The target is the three-helix bundle dimerization domain-containing protein from Nocardioides sp., and the binder is an 84-residue minibinder. No laboratory measurement of affinity supports the rankings below: structures and outcomes alike are computed.

Target sequence: MATMTEPEMVALVTTRLHDRLPDFSPRQIEEEVVAVLSTFAASKVRSFLPILVERQALMRLHGLSGRDGAEPPQDAQSI

Starting binder sequence: SAEAERLKARNAALDPRGVMLIWRMEDGERTPEVIAEAREVLRQLEEVHRRLRAYDPAYITDEDRASIRFFRQELREAERYAQQ

Predicted structure:
């Protein structure tokens, strides 16, 4: 399919991340993917959103496995 | 604004093709066919982004610009790899 819906994107990104991070459940990964996706809500045009979401969710999940899941990026202030 | 809507629609059609091409190249699929399609999609996206920015800079964020730079990097790496 040439057009990707948001649920399709979340599913694809979750699957790709689970392949890399088998110690996290798909539900844990999906929750992080959705959370990251919500941080991009402010813009009318979002180039390669699935790529950005995948990369940021991966960073966040690595932070959780390492230690503290604490601080969101400072530039995540949308609007 | 009809022009901006047309450009947004064109971007919406190209964007998922770009995503799938990036993932294919990252997964090791760097065939001449994939590279040629990626080169053409990138060219069209750069044109659409340029025109959207000229119409209204707010349509293209810094994150959007970084995403295009990333695609360009991925393509250059795939091309270099295919030369080897």
């Amino acid at each position: 399919m040439a057009t990707m819906t948001e649920p399709e994107m979340v599913a694809l990104v979750t699957t790709r991340l689970h392949d890399r991070l088998p110690d996290f459940s798909p539900r844990q990964i999906e929750e992080e993917v959705v959370a990251v996706l919500s941080t991009f809500a402010a813009s009318k045009v979002r180039s390669f959103l699935p790529i950005l979401v995948e990369r940021q969710a991966l960073m966040r999940l690595h932070g959780l496995s390492g230690r503290d899941g604490a601080e969101p990026p400072q530039d995540a202030q949308s609007i | 604004s009809a022009e901006a809507e047309r450009l947004k629609a064109r971007n919406a059609a190209l964007d998922p093709r770009g995503v799938m091409l990036i993932w294919r190249m990252e997964d090791g699929e760097r065939t001449p066919e994939v590279i040629a399609e990626a080169r053409e999609v990138l060219r069209q996206l750069e044109e659409v982004h340029r025109r959207l920015r000229a119409y209204d800079p707010a349509y293209i964020t810094d994150e959007d610009r970084a995403s295009i730079r990333f695609f360009r990097q991925e393509l250059r790496e795939a091309e270099r790899y295919a030369q080897q």

In the predicted complex, the binder lays helix 1 and helix 3 against two parts of the target: a loop running from K44 to F48, and helical surface that includes L12, R16, P50, I51, E54 and R55. Target F48 is the hub, touched by binder residues V19, I22, L45, I68 and F71, among others. Further along helix 1, W23 covers L12, V13, R16, P50 and I51 and hydrogen-bonds to E54, while E26 and D27 form salt bridges with R16. At the loop, D15 and S67 hydrogen-bond to the backbone of F48 and S47 respectively, and D64 also bonds to the backbone of S47. F70, on helix 3, rests on I51 and R55.

### Step 1: V19->T + D27->Y + E63->D + F71->L

Four binder substitutions arrive together. V19 touches target F48, P50 and I51; D27 forms a salt bridge with R16; E63 makes only slight contact with R46; F71 lies against F48. The variant scores far below the starting design, which remains the best design so far. T19 loses F48, Y27 keeps only a marginal contact with R16, D63 is no longer near R46, and L71 still meets F48. The whole pose also shifts. Losing the acid that pairs with R16 may contribute, but the four changes cannot be separated.

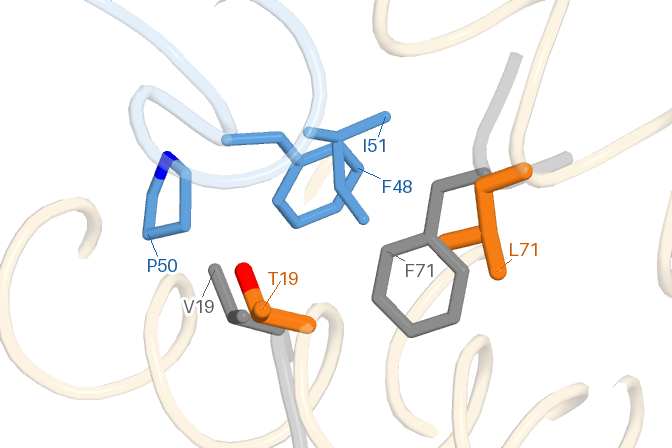
Binder substitutions V19->T and F71->L near target F48, P50 and I51, with old side chains gray, new ones orange and target residues blue. These views use one predicted model apiece and draw its polar contacts as dashes; some don't hold up in repeat predictions, and the text doesn't count them.

### Step 2: A2->P

A2 sits near the start of the binder's helix 1 and has no steady contact with the target. The substitution ranks level with the best design so far, which is kept. P2 has no steady contact either, so the interface offers little reason for a change.

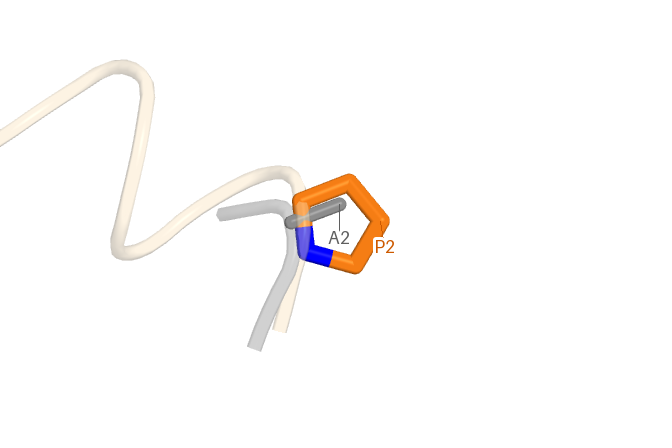
Binder substitution A2->P, with no target residue close enough to be drawn.

### Step 3: S67->V

S67, on the binder's helix 3, hydrogen-bonds to the backbone of target S47 and touches S47 and F48. With valine there, the design scores about the same, and the best design so far is unchanged. V67 gives up the hydrogen bond but adds contact with L52, while binder E63 now reaches V45. Nonpolar contact probably offsets the lost polar one.

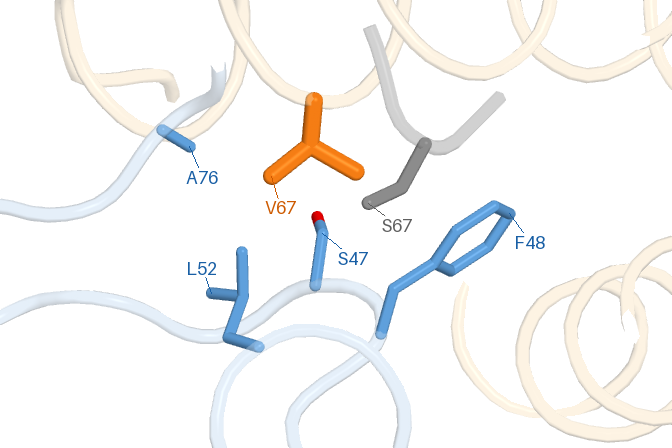
Binder substitution S67->V near target S47, F48, L52 and A76.

### Step 4: D15->T

D15, on helix 1, touches target S47 and F48 and hydrogen-bonds to the backbone of F48. The threonine variant ranks lower, so D15 stays. T15 still touches both residues but lacks the hydrogen bond. Threonine also carries no negative charge, a plausible cost beside a loop containing K44 and R46.

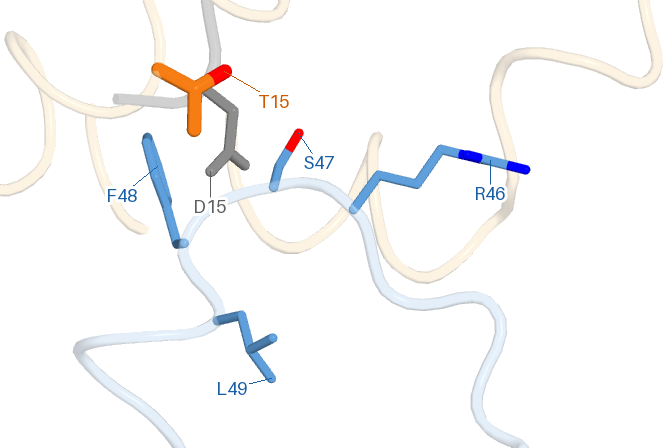
Binder substitution D15->T near target R46, S47, F48 and L49.

### Step 5: W23->F + L45->F + E63->D + F70->K

W23 covers target L12, V13, R16, P50, I51 and E54, with a hydrogen bond to E54. L45 lies on F48, E63 grazes R46, and F70 rests on I51 and R55. Together the four substitutions score far below the best design so far, and none is carried forward. F23 loses V13 and the hydrogen bond, F45 keeps F48, D63 turns to L52, and K70 has no steady contact. A positive lysine is probably a poor replacement for an aromatic ring beside R55, though its share of the drop is unknown.

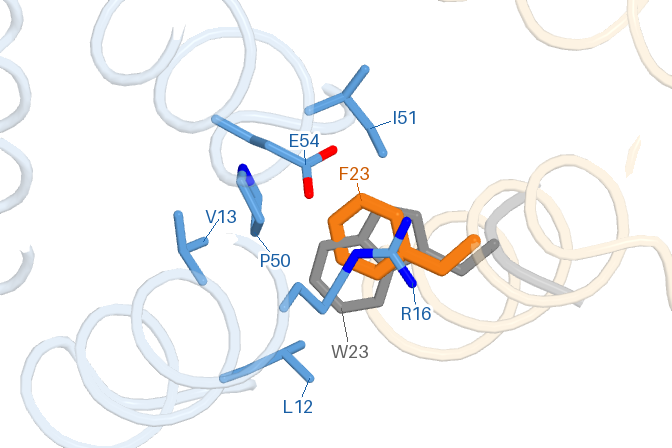
Binder substitution W23->F near target L12, V13, R16, P50, I51 and E54.

### Step 6: V19->A

This time V19, which touches F48, P50 and I51, is changed alone. The alanine variant ranks far lower, and valine is retained. The prediction does not settle on a reliable placement, so no contacts can be read for A19. Alanine's smaller side chain likely fills too little of this nonpolar site.

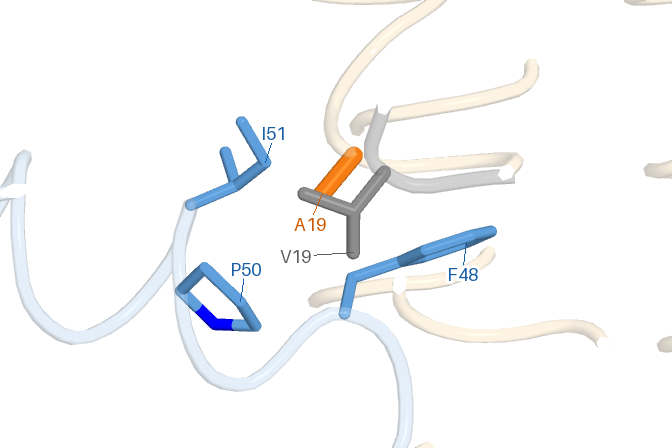
Binder substitution V19->A near target F48, P50 and I51.

### Step 7: W23->N

W23 again, now by itself: the tryptophan spans L12, V13, R16, P50, I51 and E54. Asparagine scores far below it, leaving the best design so far as it was. The model gives no trustworthy placement for N23. A small, polar side chain is presumably a poor stand-in for a large aromatic one over this mostly nonpolar surface.

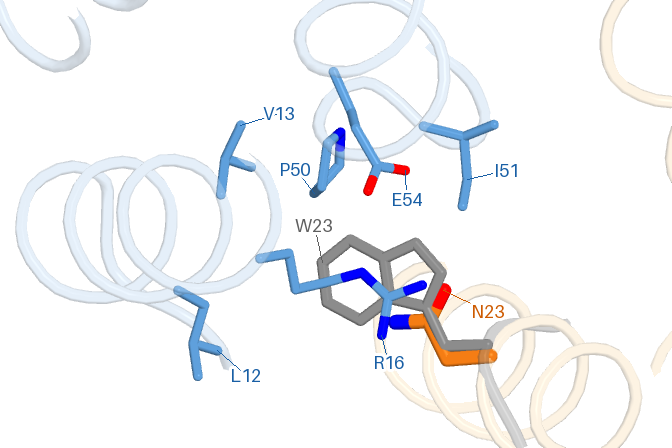
Binder substitution W23->N near target L12, V13, R16, P50, I51 and E54, laid onto the earlier design's pose.

### Step 8: V19->H

Here the residue that meets F48, P50 and I51 becomes histidine, which is larger and more polar. The variant ranks far below the best design so far and is not kept. Its binding pose is again uncertain, so H19 has no contacts to report. The polarity of histidine probably suits these nonpolar neighbors badly.

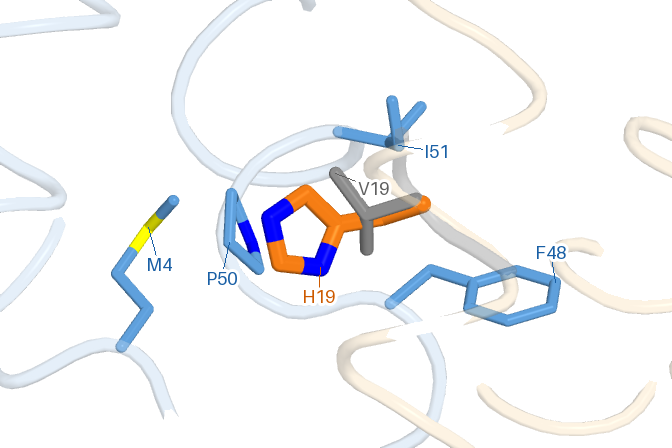
Binder substitution V19->H near target M4, F48, P50 and I51.

### Step 9: F71->A

F71, on helix 3, lies against target F48. Cutting it back to alanine leaves the score about level, and the best design so far keeps its phenylalanine. A71 still touches F48, and binder L42 now reaches F48 as well. That added nonpolar contact may make up for the missing ring.

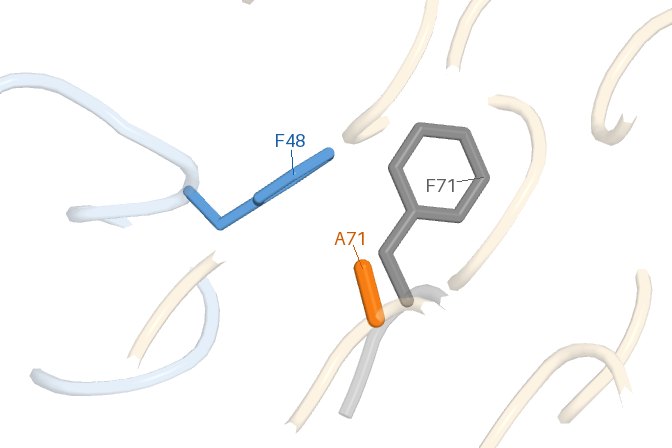
Binder substitution F71->A near target F48.

### Step 10: G18->A

G18, on helix 1, comes only marginally close to target F48. Alanine here ranks higher, and the variant becomes the best design so far. A18 makes firm contact with F48, and binder Y59 gains contact with R46. The likely benefit is the added methyl group, a small nonpolar surface facing an aromatic ring.

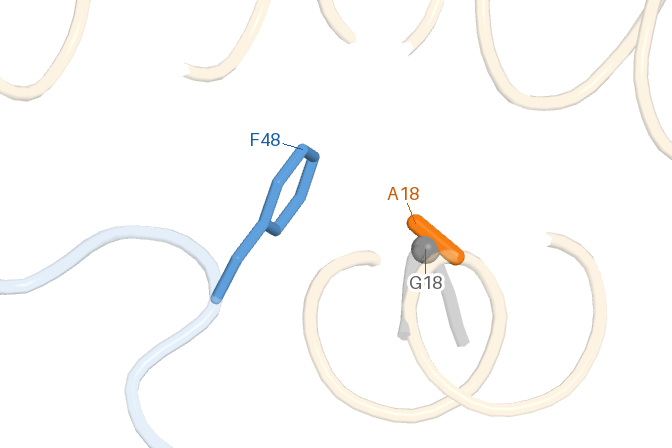
Binder substitution G18->A near target F48.

### Step 11: W23->L

With A18 in place, W23 still covers L12, V13, R16, P50 and I51 and hydrogen-bonds to E54. Leucine scores far below the best design so far, so W23 remains. No dependable pose emerges for L23. Leucine is nonpolar but smaller than tryptophan and cannot form the side-chain hydrogen bond, which may explain the loss.

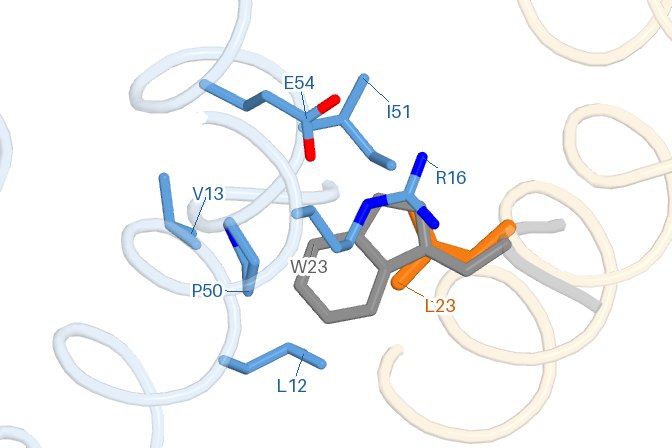
Binder substitution W23->L near target L12, V13, R16, P50, I51 and E54.

### Step 12: D15->G + A18->E + E26->A + D64->N

D15 touches S47 and F48 and bonds to the backbone of F48; A18 lies on F48; E26 pairs with R16 while sitting near the like-charged E54; D64 touches S47 and hydrogen-bonds to both its side chain and its backbone. The combination ranks far lower, and all four original residues stay. Its placement is unreliable, so the new contacts are unknown. Putting a charged glutamate against F48 is one plausible problem, but nothing here isolates it.

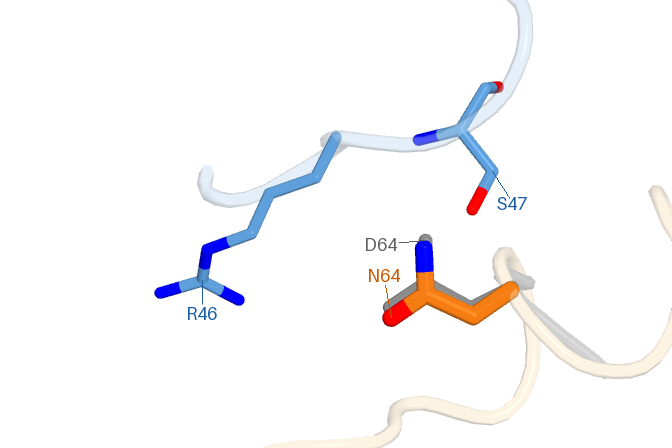
Binder substitution D64->N near target R46 and S47, laid onto the earlier design's pose.

### Step 13: S67->D

In the current best design so far, S67 touches target S47 and F48. Aspartate at this position scores above serine and is carried forward. D67 hydrogen-bonds to S47 and to the backbone of R46 and S47, and touches R46, S47 and F48. Elsewhere, D15 trades its bond to the F48 backbone for one to S47, D62 reaches K44, and V19 loses P50. A negative charge probably suits this loop, which carries K44 and R46.

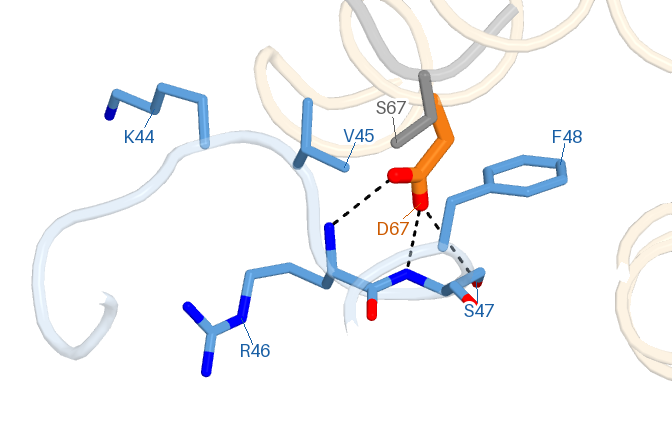
Binder substitution S67->D near target K44, V45, R46, S47 and F48.

### Step 14: D15->N

D15 now touches S47 and hydrogen-bonds to it. Asparagine, nearly the same size but uncharged, ranks far below, and the aspartate is kept. N15 still touches S47 without the hydrogen bond. D67 gains a salt bridge with R46, V19 regains P50 and L45 regains F48, while D62 and A66 lose contact with K44. Loss of negative charge is the likeliest cause, although the contacts alone do not account for so large a drop.

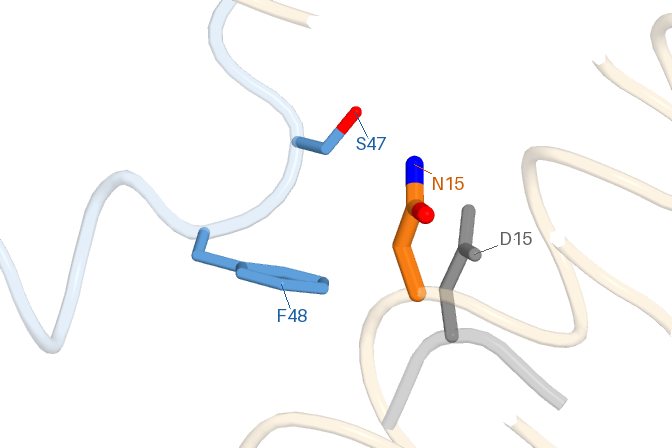
Binder substitution D15->N near target S47 and F48.

### Step 15: W23->L

The same substitution as in step 11 is made with D67 present. W23 touches L12, V13, R16, P50, I51 and E54 and bonds to E54. Leucine again scores far below the best design so far, which stands. This time contacts can be read: L23 keeps only R16 and I51, and D62 loses K44. The smaller side chain presumably leaves too much surface uncovered.

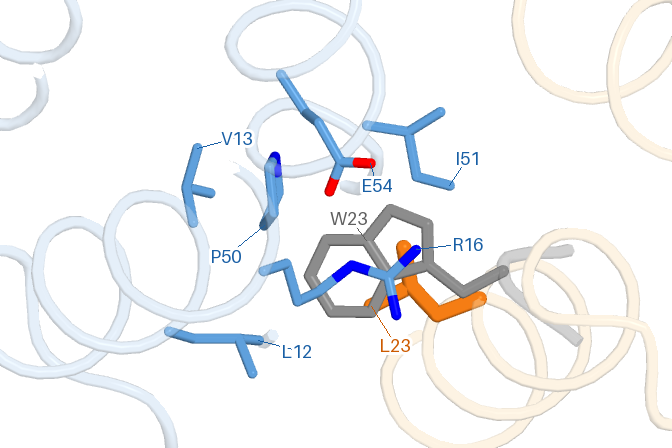
Binder substitution W23->L near target L12, V13, R16, P50, I51 and E54, with D67 present in the binder.

### Step 16: A12->I + A13->Q + E63->D + D67->Y

A12 barely reaches target M1, and A13 has no steady contact. E63 forms a salt bridge with K44 and touches R46, and D67 holds R46, S47 and F48 with its hydrogen bonds. The four-part variant ranks far lower and is set aside. I12 and Q13 make only marginal contacts, D63 makes none that lasts, and Y67 touches V45, S47, F48 and L52 without D67's hydrogen bonds. The pose shifts too. Less negative charge close to K44 and R46 may matter, but the changes remain entangled.

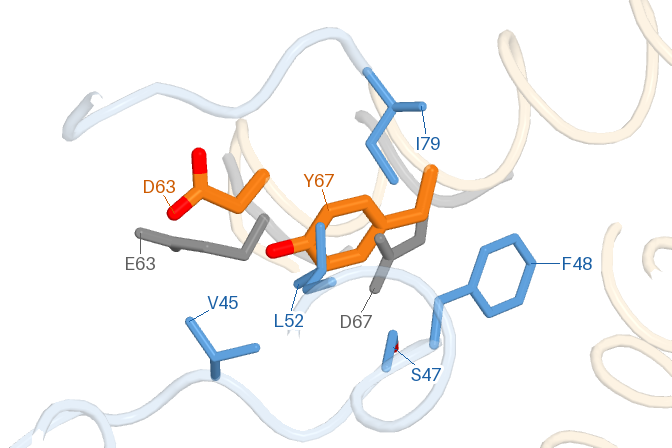
Binder substitutions D67->Y and E63->D near target V45, S47, F48, L52 and I79.

### Step 17: I22->T

I22, on helix 1, touches target F48 and I51. Its threonine variant scores below the best design so far, and isoleucine is retained. T22 still touches both residues, but V19 and F70 each lose I51, and D15 loses S47. Threonine's polar hydroxyl is probably less at home in this nonpolar site.

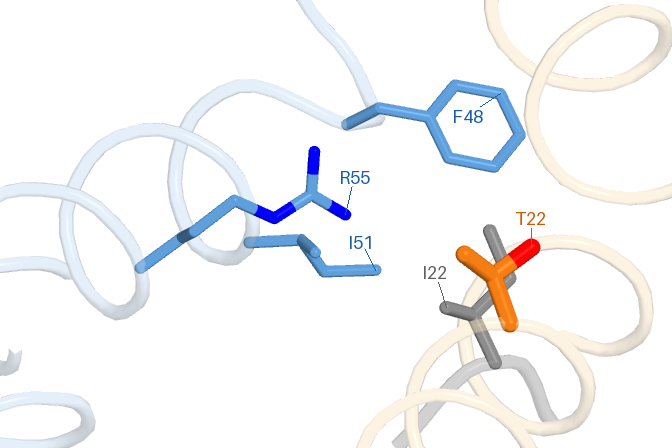
Binder substitution I22->T near target F48, I51 and R55.

### Step 18: P16->L + W23->L + E26->D + F71->Y

P16 only grazes M1 and A2. W23 has its broad contacts from L12 to E54, E26 pairs with R55 while lying near E54, and F71 meets F48. Together these substitutions rank higher, giving a new best design so far. L16 touches T3, L23 keeps just R16 and I51, D26 retains the R55 salt bridge, and Y71 still meets F48. K8 gains M1, and V19 trades I51 for P50. The contacts do not explain the gain, and no single substitution can be credited.

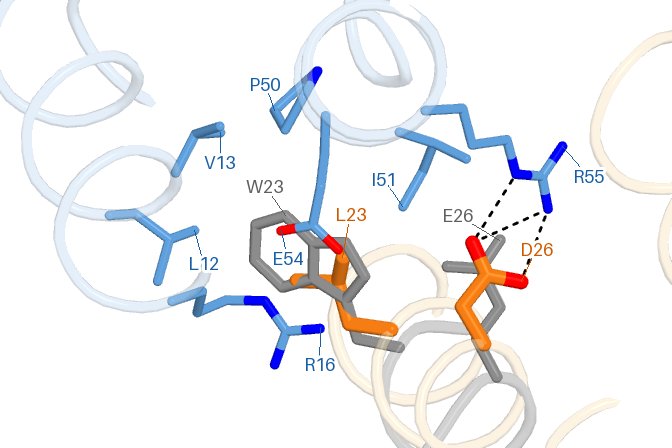
Binder substitutions W23->L and E26->D near target L12, V13, R16, P50, I51, E54 and R55.

The design from step 18 is the overall best, and it is predicted to rank far above the starting design.

Final binder sequence: SAEAERLKARNAALDLRAVMLILRMDDGERTPEVIAEAREVLRQLEEVHRRLRAYDPAYITDEDRADIRFYRQELREAERYAQQ

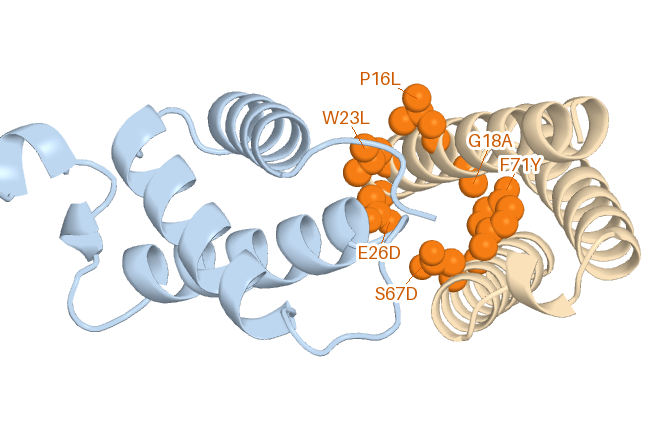
The whole final complex, with the target pale blue, the binder pale orange and the side chains that differ from the start shown as orange spheres.

### What this target wants from a binder

The predictions favor a nonpolar core on the binder's helix 1, facing target F48, P50 and I51. Position 19 wants valine: alanine and histidine alone both fall far behind, and threonine does so within a group. Position 22 prefers isoleucine to threonine, and position 18 gains from alanine over glycine.

Around the loop from K44 to F48, acidic side chains are favored. Aspartate at position 15 outranks threonine and asparagine, and aspartate at 67 outranks serine, while valine at 67 merely matched serine earlier. E63 pairs with K44 in the final model, but its change to aspartate was tried only in groups. D26 and D27 form salt bridges with R55 and R16, though both lie near the like-charged E54, and neither position was tested alone.

Position 23 calls for caution. Tryptophan is favored whenever it alone is changed, yet leucine appears in the best design alongside three other substitutions, so its value seems to depend on context. Position 71 is more forgiving: alanine holds level, and tyrosine is accepted within the final group.

What the predictions advise against is shrinking or adding polarity at position 19, and removing the negative charge at 15. Lysine at 70 and glutamate at 18 are doubtful too, but each was seen only in a group that ranked far lower.